# Designing a minibinder against an alginate lyase 2 domain-containing protein

The target was an alginate lyase 2 domain-containing protein from Actinomycetes.

Target sequence: MQWILAPVLVFGTLTPLPVAAPQPACGHPAQVLDLKSWKLTLPTGSKGHPTEVKQPALATYEAAPWFTPDAQCDGVRFRAAVNGVTTSGSGYPRSELREMSPDGSREASWSTTSGTSTLEVDEAVTHLPRTKDHVVTAQIHDRDEDVTVFRLEGSKLYVTKGDDTHYRLVTSDYRLGTRFRARFVAGGGQVRAYYNDHLVATTSVDSSGDYFKAGVYTQANCGNSEPCSADNYGEVTVYGLRVSHQG

Starting binder sequence: VTADELRRFLERFRAAYPEVDKNKDMDYAVRMLRMFMDNQGVRSLEDLRRLAREGPERLRKALRKLGR

Co-folded model of the target and the binder:
Amino acid sequence: MQWILAPVLVFGTLTPLPVAAPQPACGHPAQVLDLKSWKLTLPTGSKGHPTEVKQPALATYEAAPWFTPDAQCDGVRFRAAVNGVTTSGSGYPRSELREMSPDGSREASWSTTSGTSTLEVDEAVTHLPRTKDHVVTAQIHDRDEDVTVFRLEGSKLYVTKGDDTHYRLVTSDYRLGTRFRARFVAGGGQVRAYYNDHLVATTSVDSSGDYFKAGVYTQANCGNSEPCSADNYGEVTVYGLRVSHQG
Amino acid sequence: VTADELRRFLERFRAAYPEVDKNKDMDYAVRMLRMFMDNQGVRSLEDLRRLAREGPERLRKALRKLGR
Repeated sequence: MQWILAPVLVFGTLTPLPVAAPQPACGHPAQVLDLKSWKLTLPTGSKGHPTEVKQPALATYEAAPWFTPDAQCDGVRFRAAVNGVTTSGSGYPRSELREMSPDGSREASWSTTSGTSTLEVDEAVTHLPRTKDHVVTAQIHDRDEDVTVFRLEGSKLYVTKGDDTHYRLVTSDYRLGTRFRARFVAGGGQVRAYYNDHLVATTSVDSSGDYFKAGVYTQANCGNSEPCSADNYGEVTVYGLRVSHQG
Repeated sequence: VTADELRRFLERFRAAYPEVDKNKDMDYAVRMLRMFMDNQGVRSLEDLRRLAREGPERLRKALRKLGR
């Protein structure tokens, strides 16, 4: 049959080059991290009474710029500016998770002397406030006080022991955006802290009413850091988050 | 409440609780105390003094944490 039509222009019908399309929306932070056993405190709300978000609302919650998926959809950014609202017991702002029961209905409460409690956070500090360039990225807190935390001061990452904010130096050359794993293992009257699977601190502690925290707790405010604005902030991106309890 | 009143309060408080806030920068310490007072709804020197007499541990803790 001779009904072969005229030459077909190749470029018009077959292959527009794949454009580098914007990645699909990531959805909510809870589609990136398992947040079932957590609640969130934000640096918003009223003085001494920051916004808290519990389950089930946390499962669909997002609040830019404080709590939102990162551009790659593989992490969640936690941001708190120096002018953010603080709790009544603290003068520093946070966008930070507080451990809850497995179903998110009750505040977690364990002890360093019973069983084994583990937090692992795969994270990066992605921004520091000016002047007082300090953030806390992960904590064990007891009923009353912080027990031990990962604290970055400029390029120096520490594990703390109570008020001793320089208890153990982890590294002195941390660069913003460098991804690391922080791990706490509590049990037998001790807390072991690991950085990239290396033991960096062992702290003897006998405490109760304990719980984990993760995200950003910016250790600067408008009294010690300028400008007093939303552009002056601490930020941690969390790529992985796991809590387990045994025994 | 004036900065001078808060400075004198802090001098007395640190004398009673020498482990609290060893920062020599008194202007900084006064700014931190104002922030604490705002968060607690403490609006007068009288109320601040009452807080320090009746429950000094909360004020000690807050000043330690703000001084970190």

All structures and mutational effects described here were computed, and none was measured in an experiment.

1. M32H, in the binder's second helix, ranked far worse than the starting design, which remained the current lead. Met32 had rested against Gly223 in a target loop, whereas the histidine mutant could not be placed reliably on the target. Glycine exposes the backbone, which a flexible methionine may cover more easily than a rigid, polar ring.

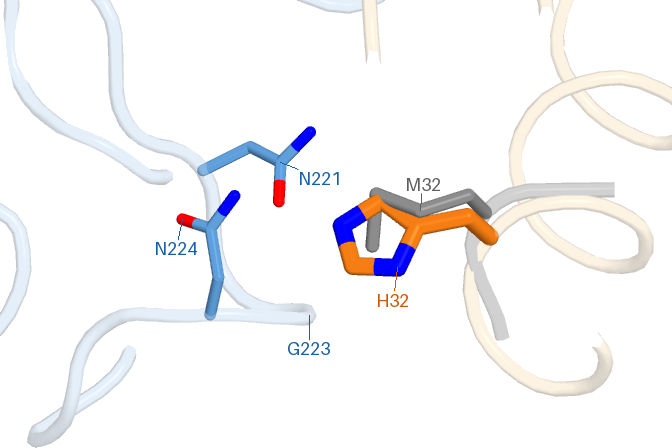
M32H near target Asn221, Gly223 and Asn224, with the old side chain in gray, the new one in orange and target residues in blue. The close-ups each come from a single predicted structure, whose polar contacts are dashed; the text follows the consensus of the predictions, so the two can differ.

2. R68Q, at the binder's C-terminus, was predicted to bind more weakly and was dropped. Arg68 had formed salt bridges with target Asp146 and Asp163, lain against Asp163 and Thr165, and hydrogen-bonded through its backbone to Lys132. Gln68 kept the Lys132 and Thr165 contacts and hydrogen-bonded to Asp163, but could not form salt bridges. Binder Lys65 gained one with Asp163, apparently too little to make up for the missing charge.

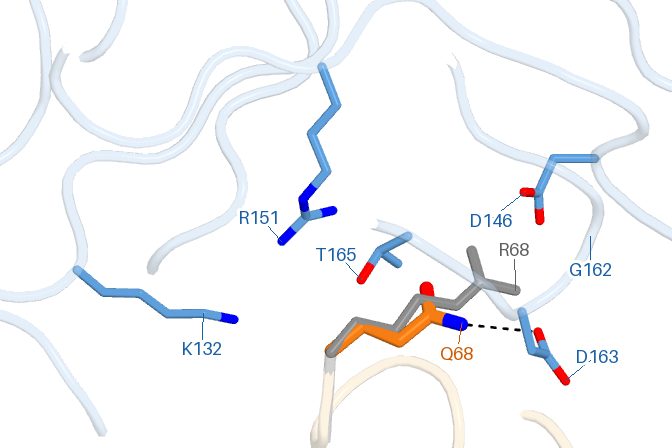
R68Q with target Lys132, Asp146, Asp163 and Thr165.

3. R68A was predicted to be strongly deleterious and was discarded. No dependable binding mode emerged. Alanine lacks both the charge of arginine and the polar reach of glutamine, which may explain why it fared worse than either beside the target's aspartates.

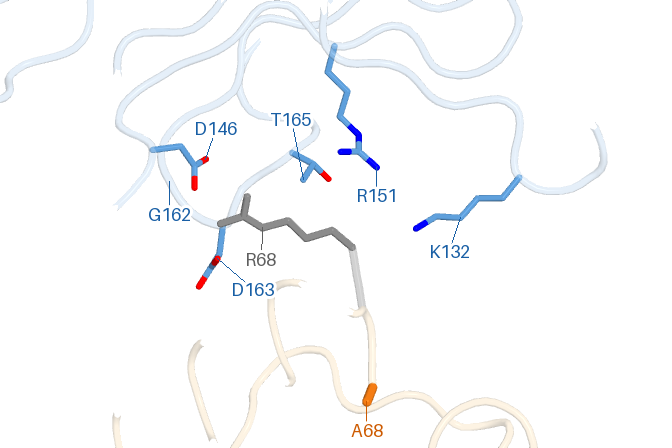
R68A, overlaid on the earlier design's pose, with target Lys132, Asp146, Asp163 and Thr165.

4. R64K, in the binder's fourth helix, was predicted to be neutral, so the current lead stood. Lys64 preserved the arginine's salt bridges with target Glu145 and Asp163 and also leaned against Asp163, while binder Arg60 gained a salt bridge with Glu145. Either positive side chain seemed to suit this acidic patch.

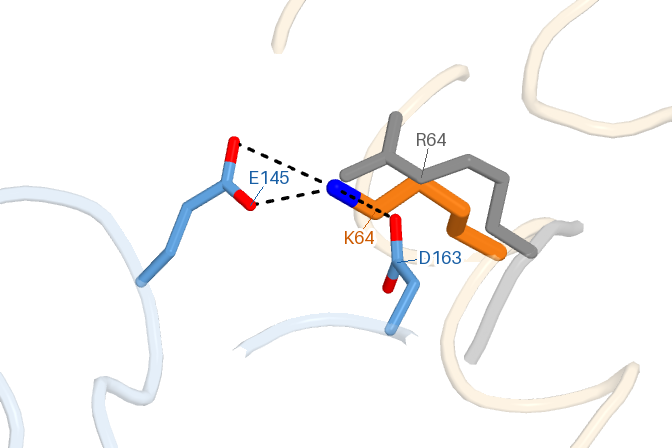
R64K with target Glu145 and Asp163.

5. The double mutant M32P/L66Q was much less likely to bind, by the model, and was set aside. Its position on the target was uncertain. Proline could have distorted the second helix where Met32 met target Gly223. In the fourth helix, glutamine replaced a leucine that had nestled against target Gly91 and Tyr92 and made a backbone hydrogen bond to Tyr92. Either mutation, or both, could have been responsible.

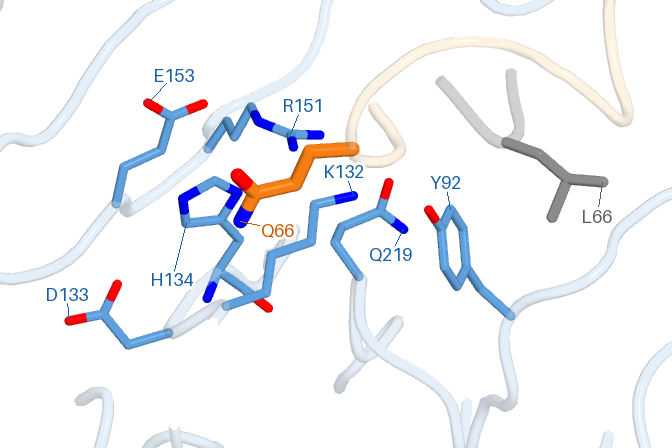
L66Q, overlaid on the earlier design's pose, with target residues including Tyr92, Lys132 and Arg151.

6. R68Y ranked far below the current lead and was not kept. As with alanine, the model found no convincing arrangement for the complex. Tyrosine is large and can donate a hydrogen bond, so size and polarity alone appeared insufficient. Target Asp146 and Asp163 probably favored a flexible, positively charged partner.

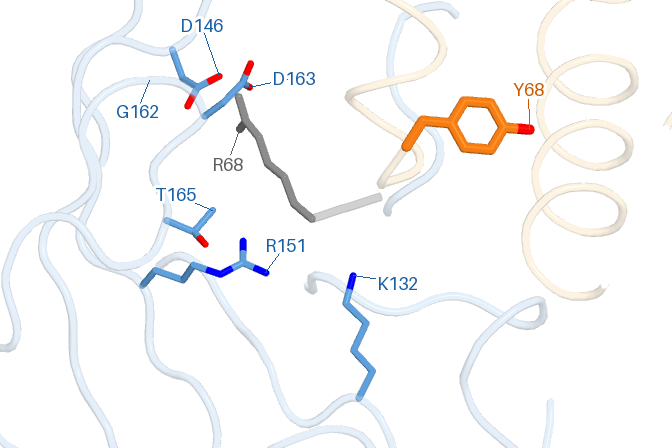
R68Y, overlaid on the earlier design's pose, with target Lys132, Asp146, Asp163 and Thr165.

7. Q40N, in the second helix, was predicted to bind more tightly and became the current lead. Asn40 retained the glutamine's hydrogen bond to the backbone of target Ser88 and also settled against that residue. Shortening the side chain by one methylene may have given the same amide chemistry a closer fit to the loop.

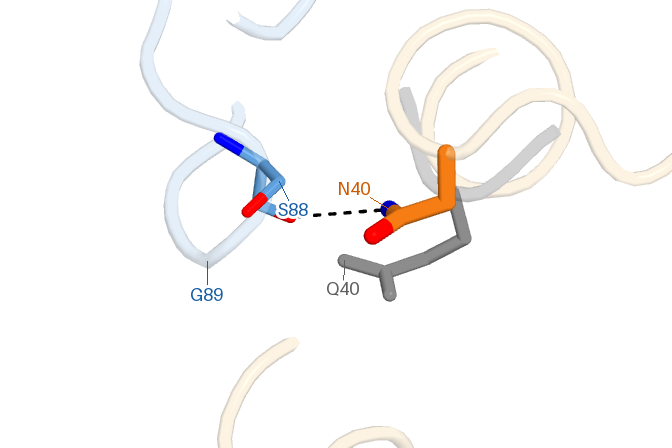
Q40N with target Ser88 and Gly89.

8. E19D/K61R ranked better, and both mutations were carried forward. Position 19, in a binder loop, made no lasting target contact with either side chain. In the fourth helix, Lys61 had hydrogen-bonded to the backbone of target Asp144 and lain against Glu145. Arg61 gave up that hydrogen bond, rested against both residues and formed a salt bridge with Glu145. This pairing was a plausible source of the gain, but the double mutant could not establish that.

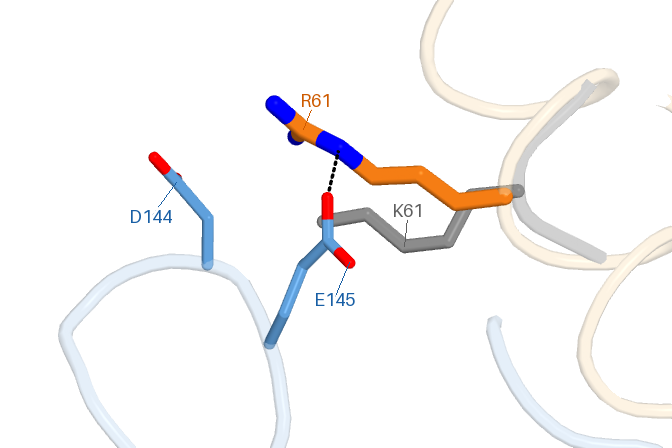
K61R with target Asp144 and Glu145.

9. Y28Q, in the second helix, was predicted to be beneficial and joined the current lead. Gln28 stayed in contact with target Asn224, although the tyrosine's hydrogen bond to it disappeared. Nearby, binder Arg31 gained close contact with Gly223, and Met32 with Asn221 and Asn224. Removing the bulky ring may have let the helix sit more snugly against this target loop, outweighing the lost bond.

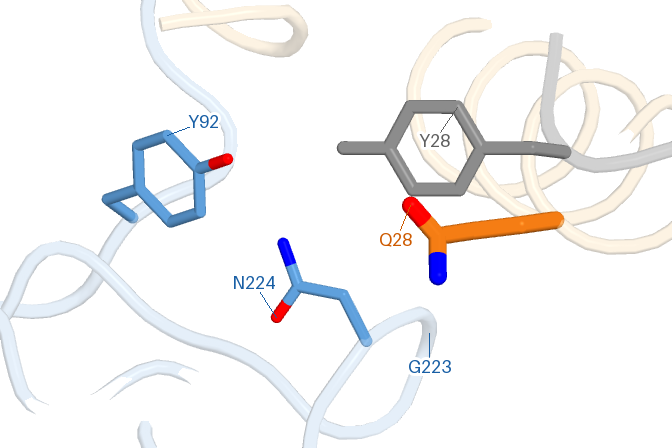
Y28Q with target Tyr92, Gly223 and Asn224.

10. The model predicted much weaker binding for N39F/K65R, and neither mutation was retained. In the second helix, Phe39 lay against target Lys47 and Thr86 but lost the asparagine's hydrogen bond to Thr86. In the fourth, Lys65 had only grazed the target, whereas Arg65 hydrogen-bonded to the backbones of Gly89 and Asp144 and formed a salt bridge with Glu145. Elsewhere, binder Met32 reached Tyr92, Asp38 pressed against Lys47 and the Arg68 backbone bonded to Arg151, while Arg31 lost its close fit to Gly223. Added contacts thus did not guarantee a better prediction, and this mutant alone could not show which mutation was at fault.

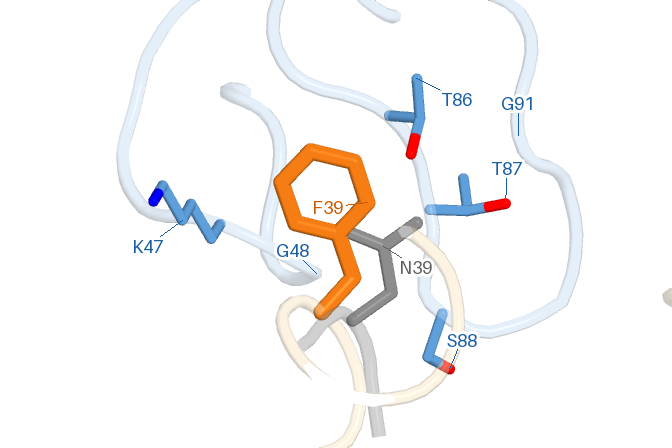
N39F with target residues including Lys47, Thr86 and Ser88.

11. D21N/R61K ranked about level with the current lead and was not adopted. Binder loop position 21 had no persistent target contact before or after. Lys61 traded the salt bridge with target Glu145 for simple contact and regained its hydrogen bond to the Asp144 backbone, possibly an even exchange.

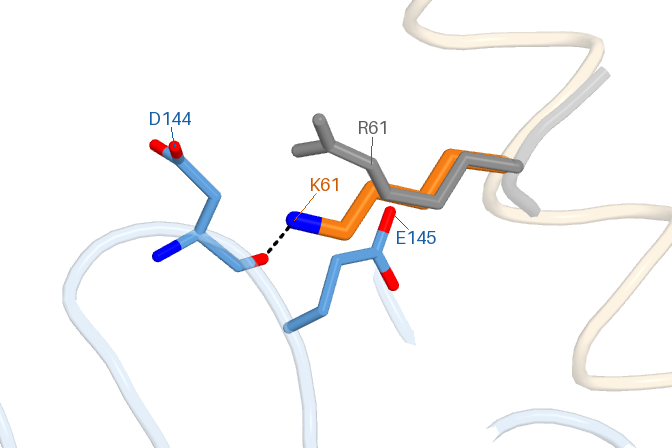
R61K with target Asp144 and Glu145.

12. N39H was predicted to bind far worse, leaving the current lead unchanged. Like phenylalanine, histidine touched target Lys47 and Thr86 without hydrogen-bonding to Thr86. Again binder Met32 reached Tyr92, Asp38 pressed against Lys47 and Arg31 lost its close fit to Gly223. The shared pattern suggested that a ring at position 39 shifted the helix, and that N39F could have accounted for the result of mutant 10.

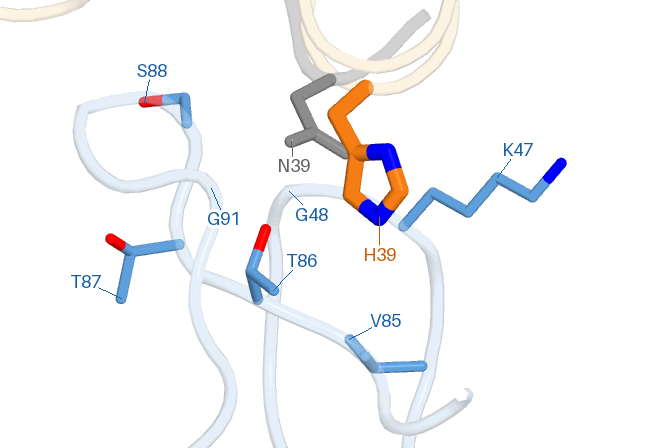
N39H with target residues including Lys47, Thr86 and Ser88.

13. D38K, in the second helix, was less likely to bind, by the model, and was rejected. Asp38 had formed a salt bridge with target Lys47, which Lys38 scarcely reached. The charge reversal probably replaced an attraction with a repulsion.

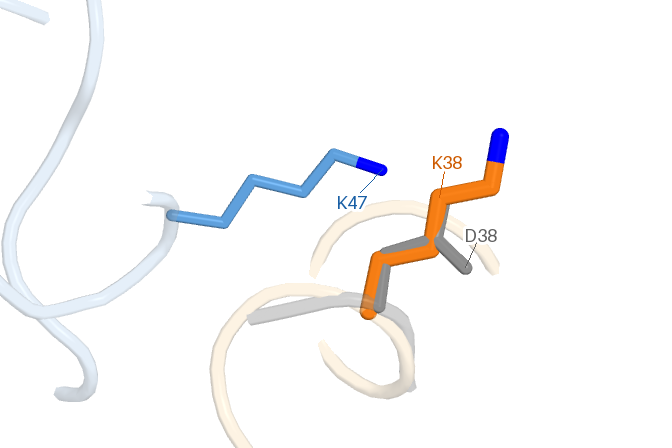
D38K with target Lys47.

14. R61K alone was predicted to be neutral, and Arg61 was kept. Lys61 again hydrogen-bonded to the backbone of target Asp144 and lay against Glu145 in place of the salt bridge. The two basic residues seemed interchangeable, so the gain in mutant 8 could not be credited to arginine. The contacts left that gain unexplained, and E19D was never tested separately.

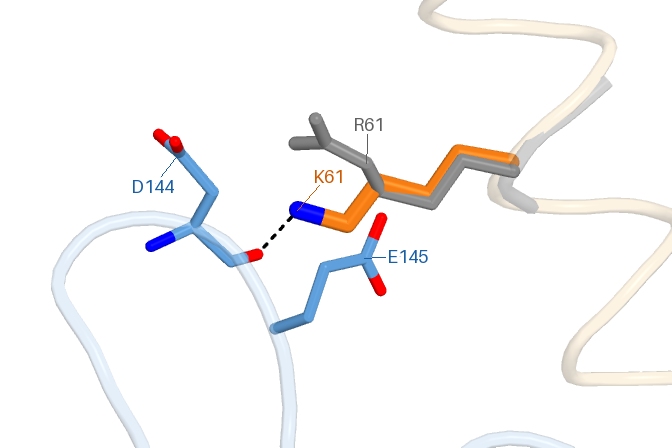
R61K with target Asp144 and Glu145.

15. D21N alone left the ranking essentially unchanged and was not carried forward. Neither side chain engaged the target steadily from this binder loop, consistent with its charge mattering little.

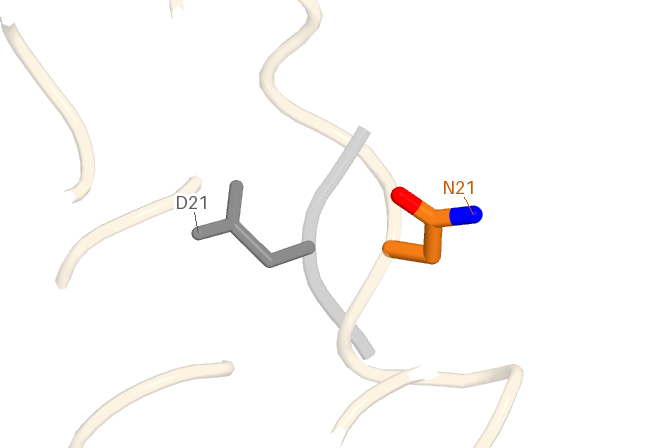
D21N, with no target residue near enough to be drawn.

The best design overall was mutant 9, which carried E19D/Y28Q/Q40N/K61R. It ranked far better than the starting design, and its interface was predicted with confidence.

Final binder sequence: VTADELRRFLERFRAAYPDVDKNKDMDQAVRMLRMFMDNNGVRSLEDLRRLAREGPERLRRALRKLGR

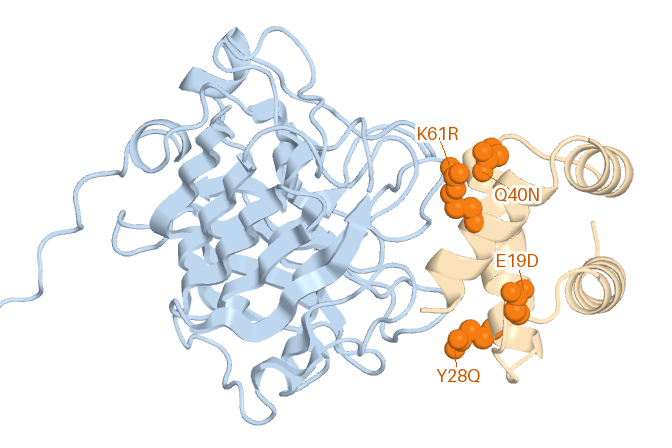
The final complex, with the target in pale blue, the binder in pale orange and side chains that differ from the start as orange spheres.

The predictions favored a binder that met the target's acidic loops with positive charge. Arginine and lysine served about equally at binder positions 61 and 64, facing target Asp144, Glu145 and Asp163. Beside target Asp146 and Asp163, binder Arg68 outranked glutamine and, by a wide margin, alanine and tyrosine. Binder Leu66 supplied nonpolar contact with target Gly91 and Tyr92, although it was never varied alone.

Along the binder's second helix, the model preferred compact or flexible side chains. Gln28 and Met32 fitted the target loop bearing Asn221, Gly223 and Asn224, accompanied by Arg31 and Met35, which were not varied. Binder Asn39 and Asn40 provided short amides for hydrogen bonds to target Thr86 and Ser88, and Asp38 offered a negative charge to target Lys47. The changes to avoid, according to the predictions, were rings at binder positions 32 and 39, a positive charge at 38 and loss of the positive charge at 68.